Antibody Fv variants against a Streptomyces ABM domain-containing protein

The target was an ABM domain-containing protein from Streptomyces: MAILMHATVPGITAEQYDALHAELLSIPGMFDGCLSHVCVVSPEGLDIYDVWESELHANVFAEKMMPVVEAQGWHSTGGRPEAFPVHNYGFPGITE

The starting Fv had a heavy chain (HC) and a light chain (LC), each numbered sequentially: VH: EVTLKESGPALVKPTQTLTLTCTFSGFSLSETLVSVGWIRQPPGKALEWLANILWFGLKFYNPSLKNRLTISKDTSKNQVVLTMTNMDPVDTATYYCARIYDREDVVWGQGTMVTVSS VL: DIQMTQSPSSLSASVGDRVTITCLASEDIRNDLAWYQQKPGKAPKLLIYAADNLESGVPSRFSGSGSGTDYTLTISSLQPEDFATYYCQQYYLFPETFGGGTKVEIK

Predicted complex (target, then binder):
Amino acid sequence: MAILMHATVPGITAEQYDALHAELLSIPGMFDGCLSHVCVVSPEGLDIYDVWESELHANVFAEKMMPVVEAQGWHSTGGRPEAFPVHNYGFPGITE
Amino acid sequence: EVTLKESGPALVKPTQTLTLTCTFSGFSLSETLVSVGWIRQPPGKALEWLANILWFGLKFYNPSLKNRLTISKDTSKNQVVLTMTNMDPVDTATYYCARIYDREDVVWGQGTMVTVSS
Amino acid sequence: DIQMTQSPSSLSASVGDRVTITCLASEDIRNDLAWYQQKPGKAPKLLIYAADNLESGVPSRFSGSGSGTDYTLTISSLQPEDFATYYCQQYYLFPETFGGGTKVEIK
Repeated sequence: MAILMHATVPGITAEQYDALHAELLSIPGMFDGCLSHVCVVSPEGLDIYDVWESELHANVFAEKMMPVVEAQGWHSTGGRPEAFPVHNYGFPGITE
Repeated sequence: EVTLKESGPALVKPTQTLTLTCTFSGFSLSETLVSVGWIRQPPGKALEWLANILWFGLKFYNPSLKNRLTISKDTSKNQVVLTMTNMDPVDTATYYCARIYDREDVVWGQGTMVTVSS
Repeated sequence: DIQMTQSPSSLSASVGDRVTITCLASEDIRNDLAWYQQKPGKAPKLLIYAADNLESGVPSRFSGSGSGTDYTLTISSLQPEDFATYYCQQYYLFPETFGGGTKVEIK
């Protein structure tokens, strides 16, 4: 079952996100099962919204991501995330 | 109708490993949005958060208890297990498990008293 | 780590009194704050979540307020069953942390 995950990461900048994201993209298979990824930046930090093909894909990603976040020296990895089962997923504005 | 029950030894000797089990009734750990936390309270003292396990398996630990804690979930038994190594008399406390639904709705177990002494 | 400073550590009040307990966070916790009631020998019970939302089944004499770093629990008319210790807890960032508690005693 696909899931929508939302995490709030306070005090992290767009530049820190860009550095993490670039490093994660360089890792083979890192985003296996990631159907979409959205990062919203505000003065107060980041809001991340991901849709994963399954709980297992999201969990594997989280386990691989955390050491990279720690190595990059982030002072916060956030708190309790939200997660929702996905009833419907798509991109209706994209032809075919 | 949601109930949680902690179980484990009442007495542990210093250096031993504590294993606590939280058993759930009235809901299934396989349900989405259900997370489980462990909290302890030394006699007459404030509450201290130990660990959370999220519904999809991601785990978080109190860094002050570095490398002593392991949390796991067994959905087939509807149980969450906390293991704490190298117990010391200062770890004497009542240990609680808690169900966290939808990030904010928290129900606690009754707690189990664990005494650490030689 | 976010430190939670709760005051007072104890208080005595009479039935019918208005009681106010405060909780200060060492940094902005964005209203991710819970209030718990704990009676002797019992597990904590959730009263308030998200700073000001009353948990189902909790009497309306309990209310929460505040934002940022400053939060308050108010009991508008203290009842005999409200004799307990009260804790605040932030759940904005791991590690989650609790205030030191406020013991409310009936005169």

All structures and binding effects were predicted by computation, and none was measured.

The first candidate carried LC Y91L, and its predicted binding strength was higher than that of the starting Fv. The tyrosine had rested against target R80, whereas the smaller leucine only grazed it. The binder shifted, adding a hydrogen bond from HC S35 to target R80 and packing from HC L33 and HC F56 to target E82 and P81, respectively, while HC R103 lost a backbone hydrogen bond to R80. The benefit may have come from this repositioning. The candidate became the baseline.

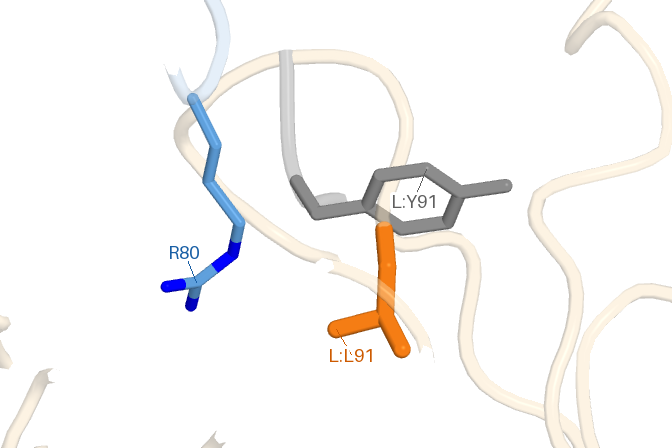
LC Y91L beside target R80, with the old side chain in gray, the new one in orange and the target in blue. The close-ups each come from a single predicted structure, whose polar contacts are dashed; a bond that most other predictions lack is treated as absent in the text.

Modelled binding after HC L33Y was weaker. Leucine had lain against target E82 and A83, but tyrosine met F84 instead. HC F56 gained contacts with target M5 and N59, while HC T32 lost its hydrogen bond to target E55 and HC W55 its packing against P81. The ring was perhaps too bulky to preserve the neighbouring contacts.

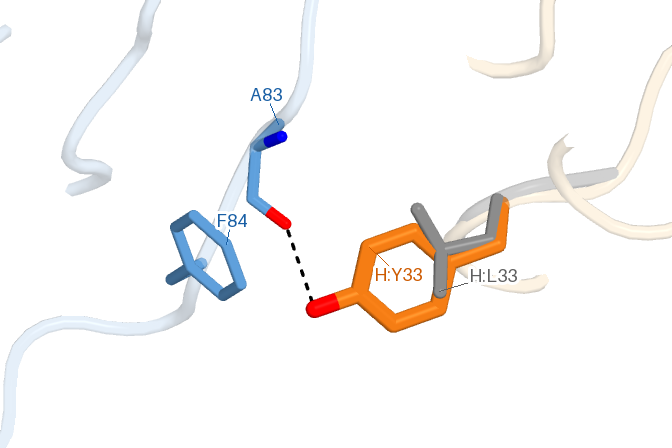
HC L33Y with target A83 and F84, the old binder superimposed on the new pose.

With HC L33N built in, the Fv was predicted to be about as tight a partner as the baseline. Asparagine gave up the packing against target E82, but stayed on A83 and hydrogen-bonded to its backbone. HC D102 also came against target E82, bringing two negative charges together and possibly offsetting the new bond. Size appeared to matter more than polarity at this position, and leucine was retained.

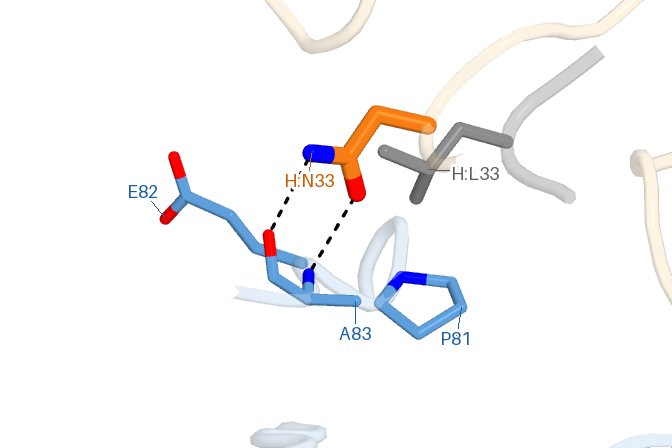
HC L33N with target P81, E82 and A83.

Computed binding strength for the LC E96D variant exceeded that of the baseline. Both acids formed a salt bridge with target R80. With aspartate, HC D102 and LC L91 gained backbone hydrogen bonds to R80 and HC R103 formed a salt bridge with target E82, although R80 lost its hydrogen bond to HC S35 and its packing with HC I100. The shorter acid probably kept the charge pair while letting the surrounding loops fit better. The mutation was carried forward.

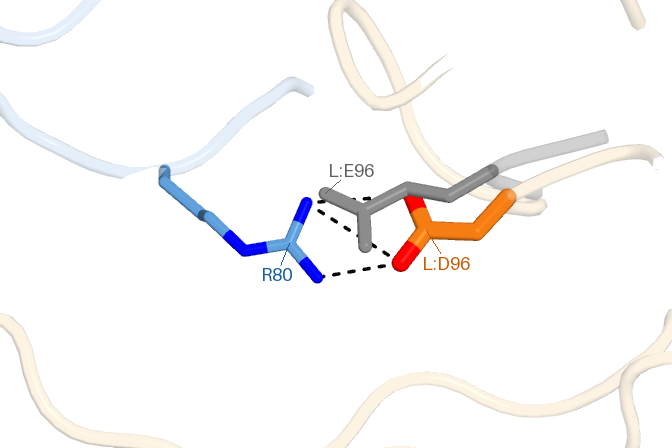
LC E96D with target R80.

Binding after HC S35E was predicted to weaken. Serine had made only marginal contact with target R80, whereas glutamate packed against it and formed a salt bridge. However, backbone hydrogen bonds from HC K59 to target S76 and from HC D102 to R80 disappeared, as did the salt bridge between HC R103 and target E82. A further acid at an arginine already paired with LC D96 apparently cost more than it contributed.

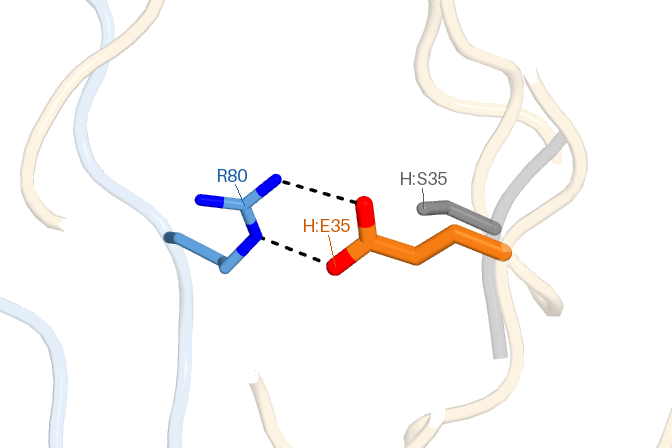
HC S35E with target R80.

Introducing HC W55I made the Fv a far looser partner in the prediction. Tryptophan had hydrogen-bonded to target N59 and packed against P81. Isoleucine has neither the ring NH nor the broad aromatic face, which may account for the loss. The candidate could not be placed reliably on the target, so its contacts were unknown.

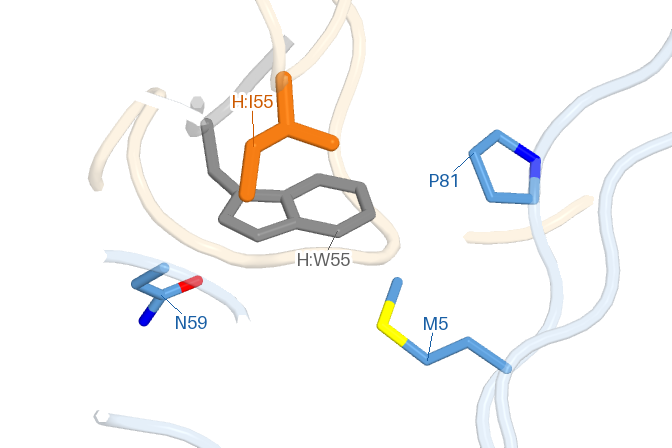
HC W55I with target M5, N59 and P81.

Predicted binding strength for the HC D102Y variant fell below the baseline. Tyrosine preserved the backbone hydrogen bond to target R80 and added a hydrogen bond and packing with E82, while HC W55 gained contact with target M5. The adjacent HC R103, however, lost its packing against R80 and its salt bridge with E82. The tyrosine seemed to have displaced a more valuable partner for that glutamate.

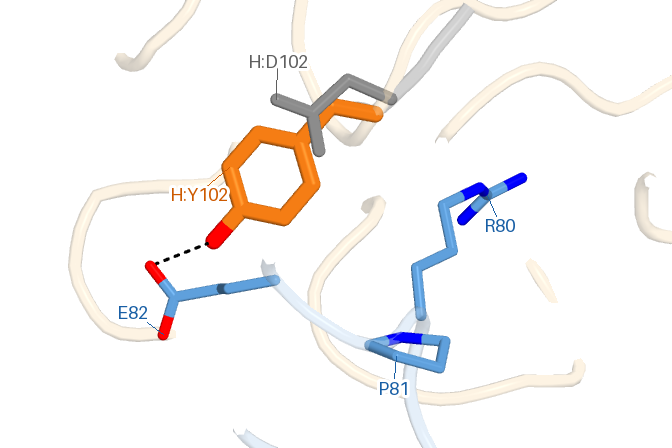
HC D102Y with target R80, P81 and E82.

Computed binding after HC I100T was essentially unchanged. Isoleucine had only brushed target R80, and threonine packed against it with no other change in contacts. The position appeared to tolerate either branched side chain, and the baseline kept isoleucine.

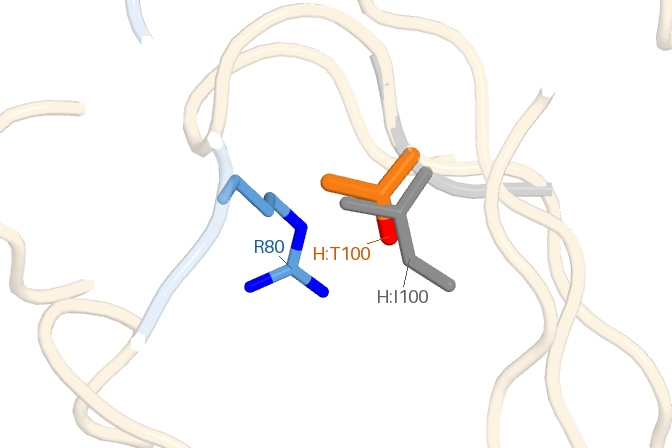
HC I100T with target R80.

An Fv bearing HC T32Y was expected to be a much looser partner for the target. Threonine had hydrogen-bonded to target E55 and N59, both in a helix, and packed against E55. Tyrosine spread across target I3, E55 and A83 but made neither bond. Its hydroxyl lies much farther from the backbone, and the broader packing was apparently a poor substitute for a well-placed polar group.

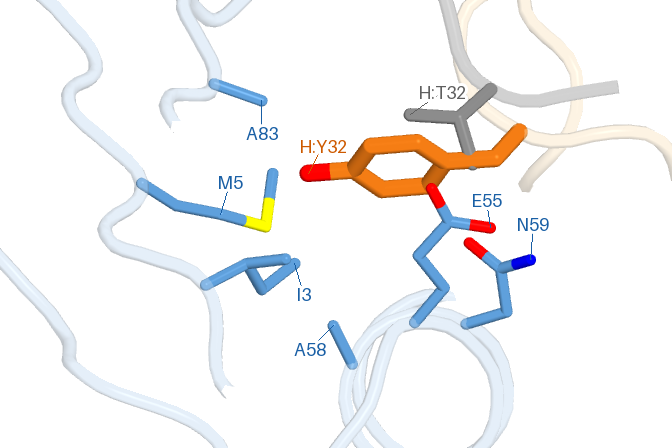
HC T32Y with target I3, M5, E55, A58, N59 and A83.

Modelled binding strength for the LC D96Q variant was far below the baseline. Aspartate had formed a salt bridge with target R80, and with glutamine no dependable binding arrangement emerged. Glutamine is close in size to the glutamate that had also supported this bridge, so the missing negative charge was a likelier cause than the added length.

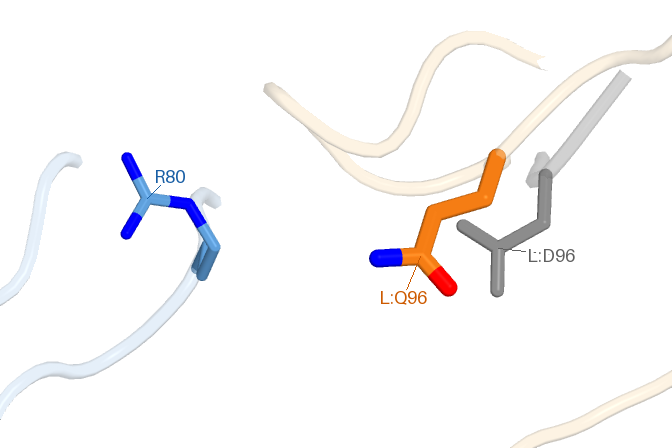
LC D96Q with target R80.

Binding after the paired mutations HC L58A and LC Y92H was predicted to be stronger. Alanine maintained the packing that leucine had made against target M66. The LC tyrosine had lightly touched target E44, G79 and R80, and histidine kept only a faint contact with G79. Both side chains became smaller, but the contacts did not explain the gain, and neither mutation was examined alone. Both entered the baseline.

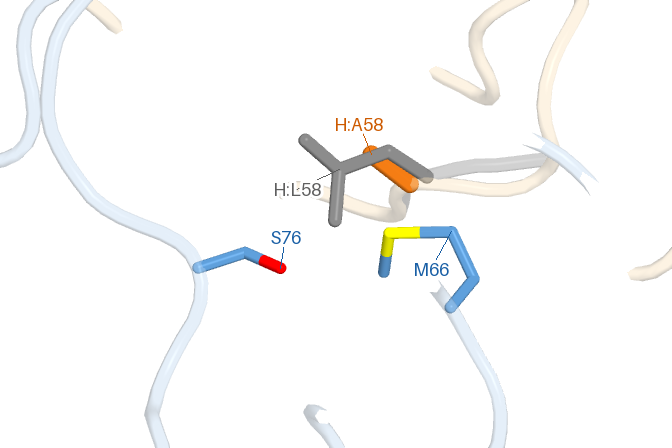
HC L58A with target M66 and S76.

With LC F94Y built in, the modelled Fv became a far looser partner. Phenylalanine had packed against target G79 and R80 while its backbone hydrogen-bonded to that of G78. Tyrosine retained only the R80 contact, and the binder moved. HC T32 lost its hold on target E55 and N59; it and HC L33 now met target F84, and HC W55 hydrogen-bonded to the backbone of target A83. There may have been no room for the added hydroxyl in the previous arrangement.

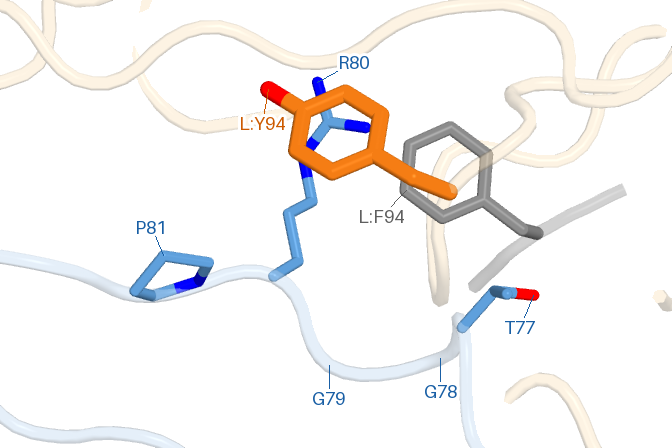
LC F94Y with target T77, G78, G79, R80 and P81.

LC D96Q was then made on the updated baseline, and its predicted binding strength was again far lower. Where aspartate had paired with target R80, the neutral amide left no trustworthy model of the complex. The apparent need for an acid here thus held in both backgrounds.

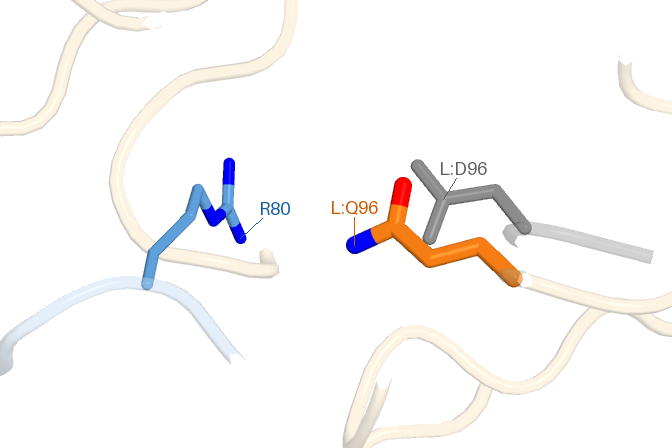
LC D96Q beside target R80.

Computed binding after HC F60V was weaker. Phenylalanine had covered target S76 and T77, whereas valine scarcely reached S76. The backbone hydrogen bond from HC K59 to S76 and the salt bridge from HC R103 to target E82 were also lost. Valine was probably too short to support this stretch of the target loop.

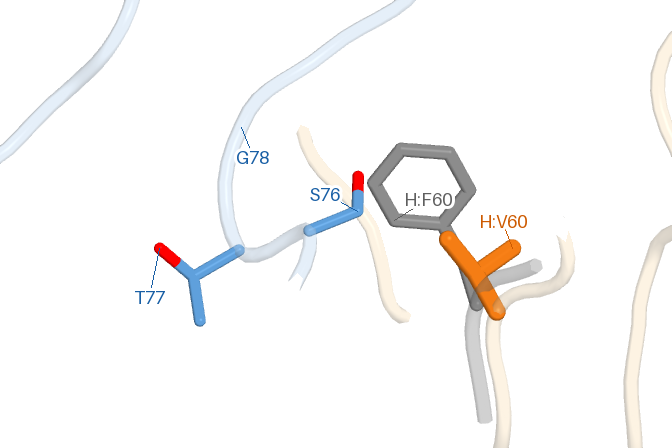
HC F60V with target S76, T77 and G78.

Introducing HC R103E was predicted to give the target a looser partner. Arginine had packed against target R80, hydrogen-bonded to its backbone and formed a salt bridge with E82. Glutamate kept only the packing, and HC D102 lost its backbone hydrogen bond to R80. Despite the nearby target arginine, the position seemed to suit a positive charge that could pair with E82.

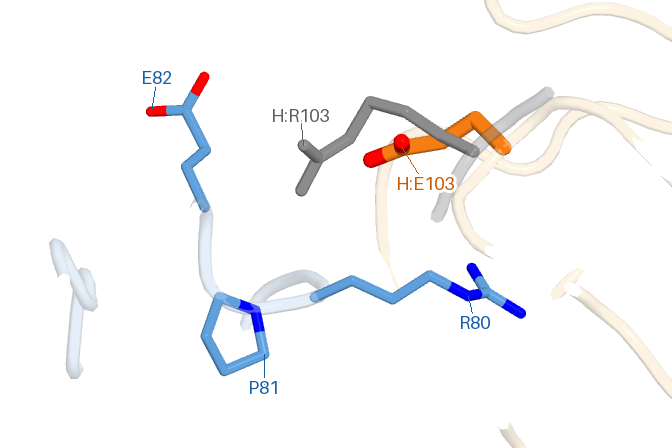
HC R103E with target R80, P81 and E82.

The best design overall combined HC L58A with LC Y91L, Y92H and E96D, and was predicted to bind far more strongly than the starting Fv: VH: EVTLKESGPALVKPTQTLTLTCTFSGFSLSETLVSVGWIRQPPGKALEWLANILWFGAKFYNPSLKNRLTISKDTSKNQVVLTMTNMDPVDTATYYCARIYDREDVVWGQGTMVTVSS VL: DIQMTQSPSSLSASVGDRVTITCLASEDIRNDLAWYQQKPGKAPKLLIYAADNLESGVPSRFSGSGSGTDYTLTISSLQPEDFATYYCQQLHLFPDTFGGGTKVEIK

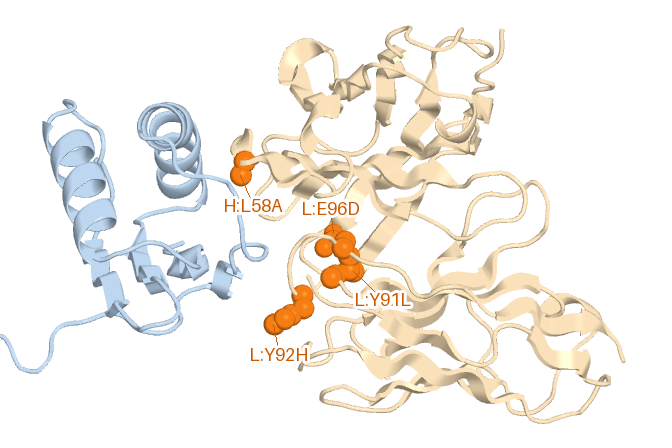
The final complex, with the target in pale blue, the binder in pale orange and side chains that differ from the start as orange spheres.

Taken together, the predictions favored a binder organized around target R80 and its loop. They called for an acid at LC 96, preferably aspartate, to pair with R80, and for arginine at HC 103 to pair with target E82. Phenylalanines at LC 94 and HC 60 suited the loop from S76 to R80. At the target helix, the small polar HC T32 served E55 and N59, while the large aromatic HC W55 spanned N59 and P81. Leucine was preferred to tyrosine at LC 91, and HC A58 and LC H92 were favored as a pair.

The predictions disfavored neutralizing LC 96, reversing the charge at HC 103, adding glutamate at HC 35, replacing the rings at HC 55 or HC 60 with smaller aliphatic groups, and placing tyrosine at HC 32, HC 33, HC 102 or LC 94. Several of those mutations created new contacts, but apparently at too high a cost in existing hydrogen bonds and salt bridges.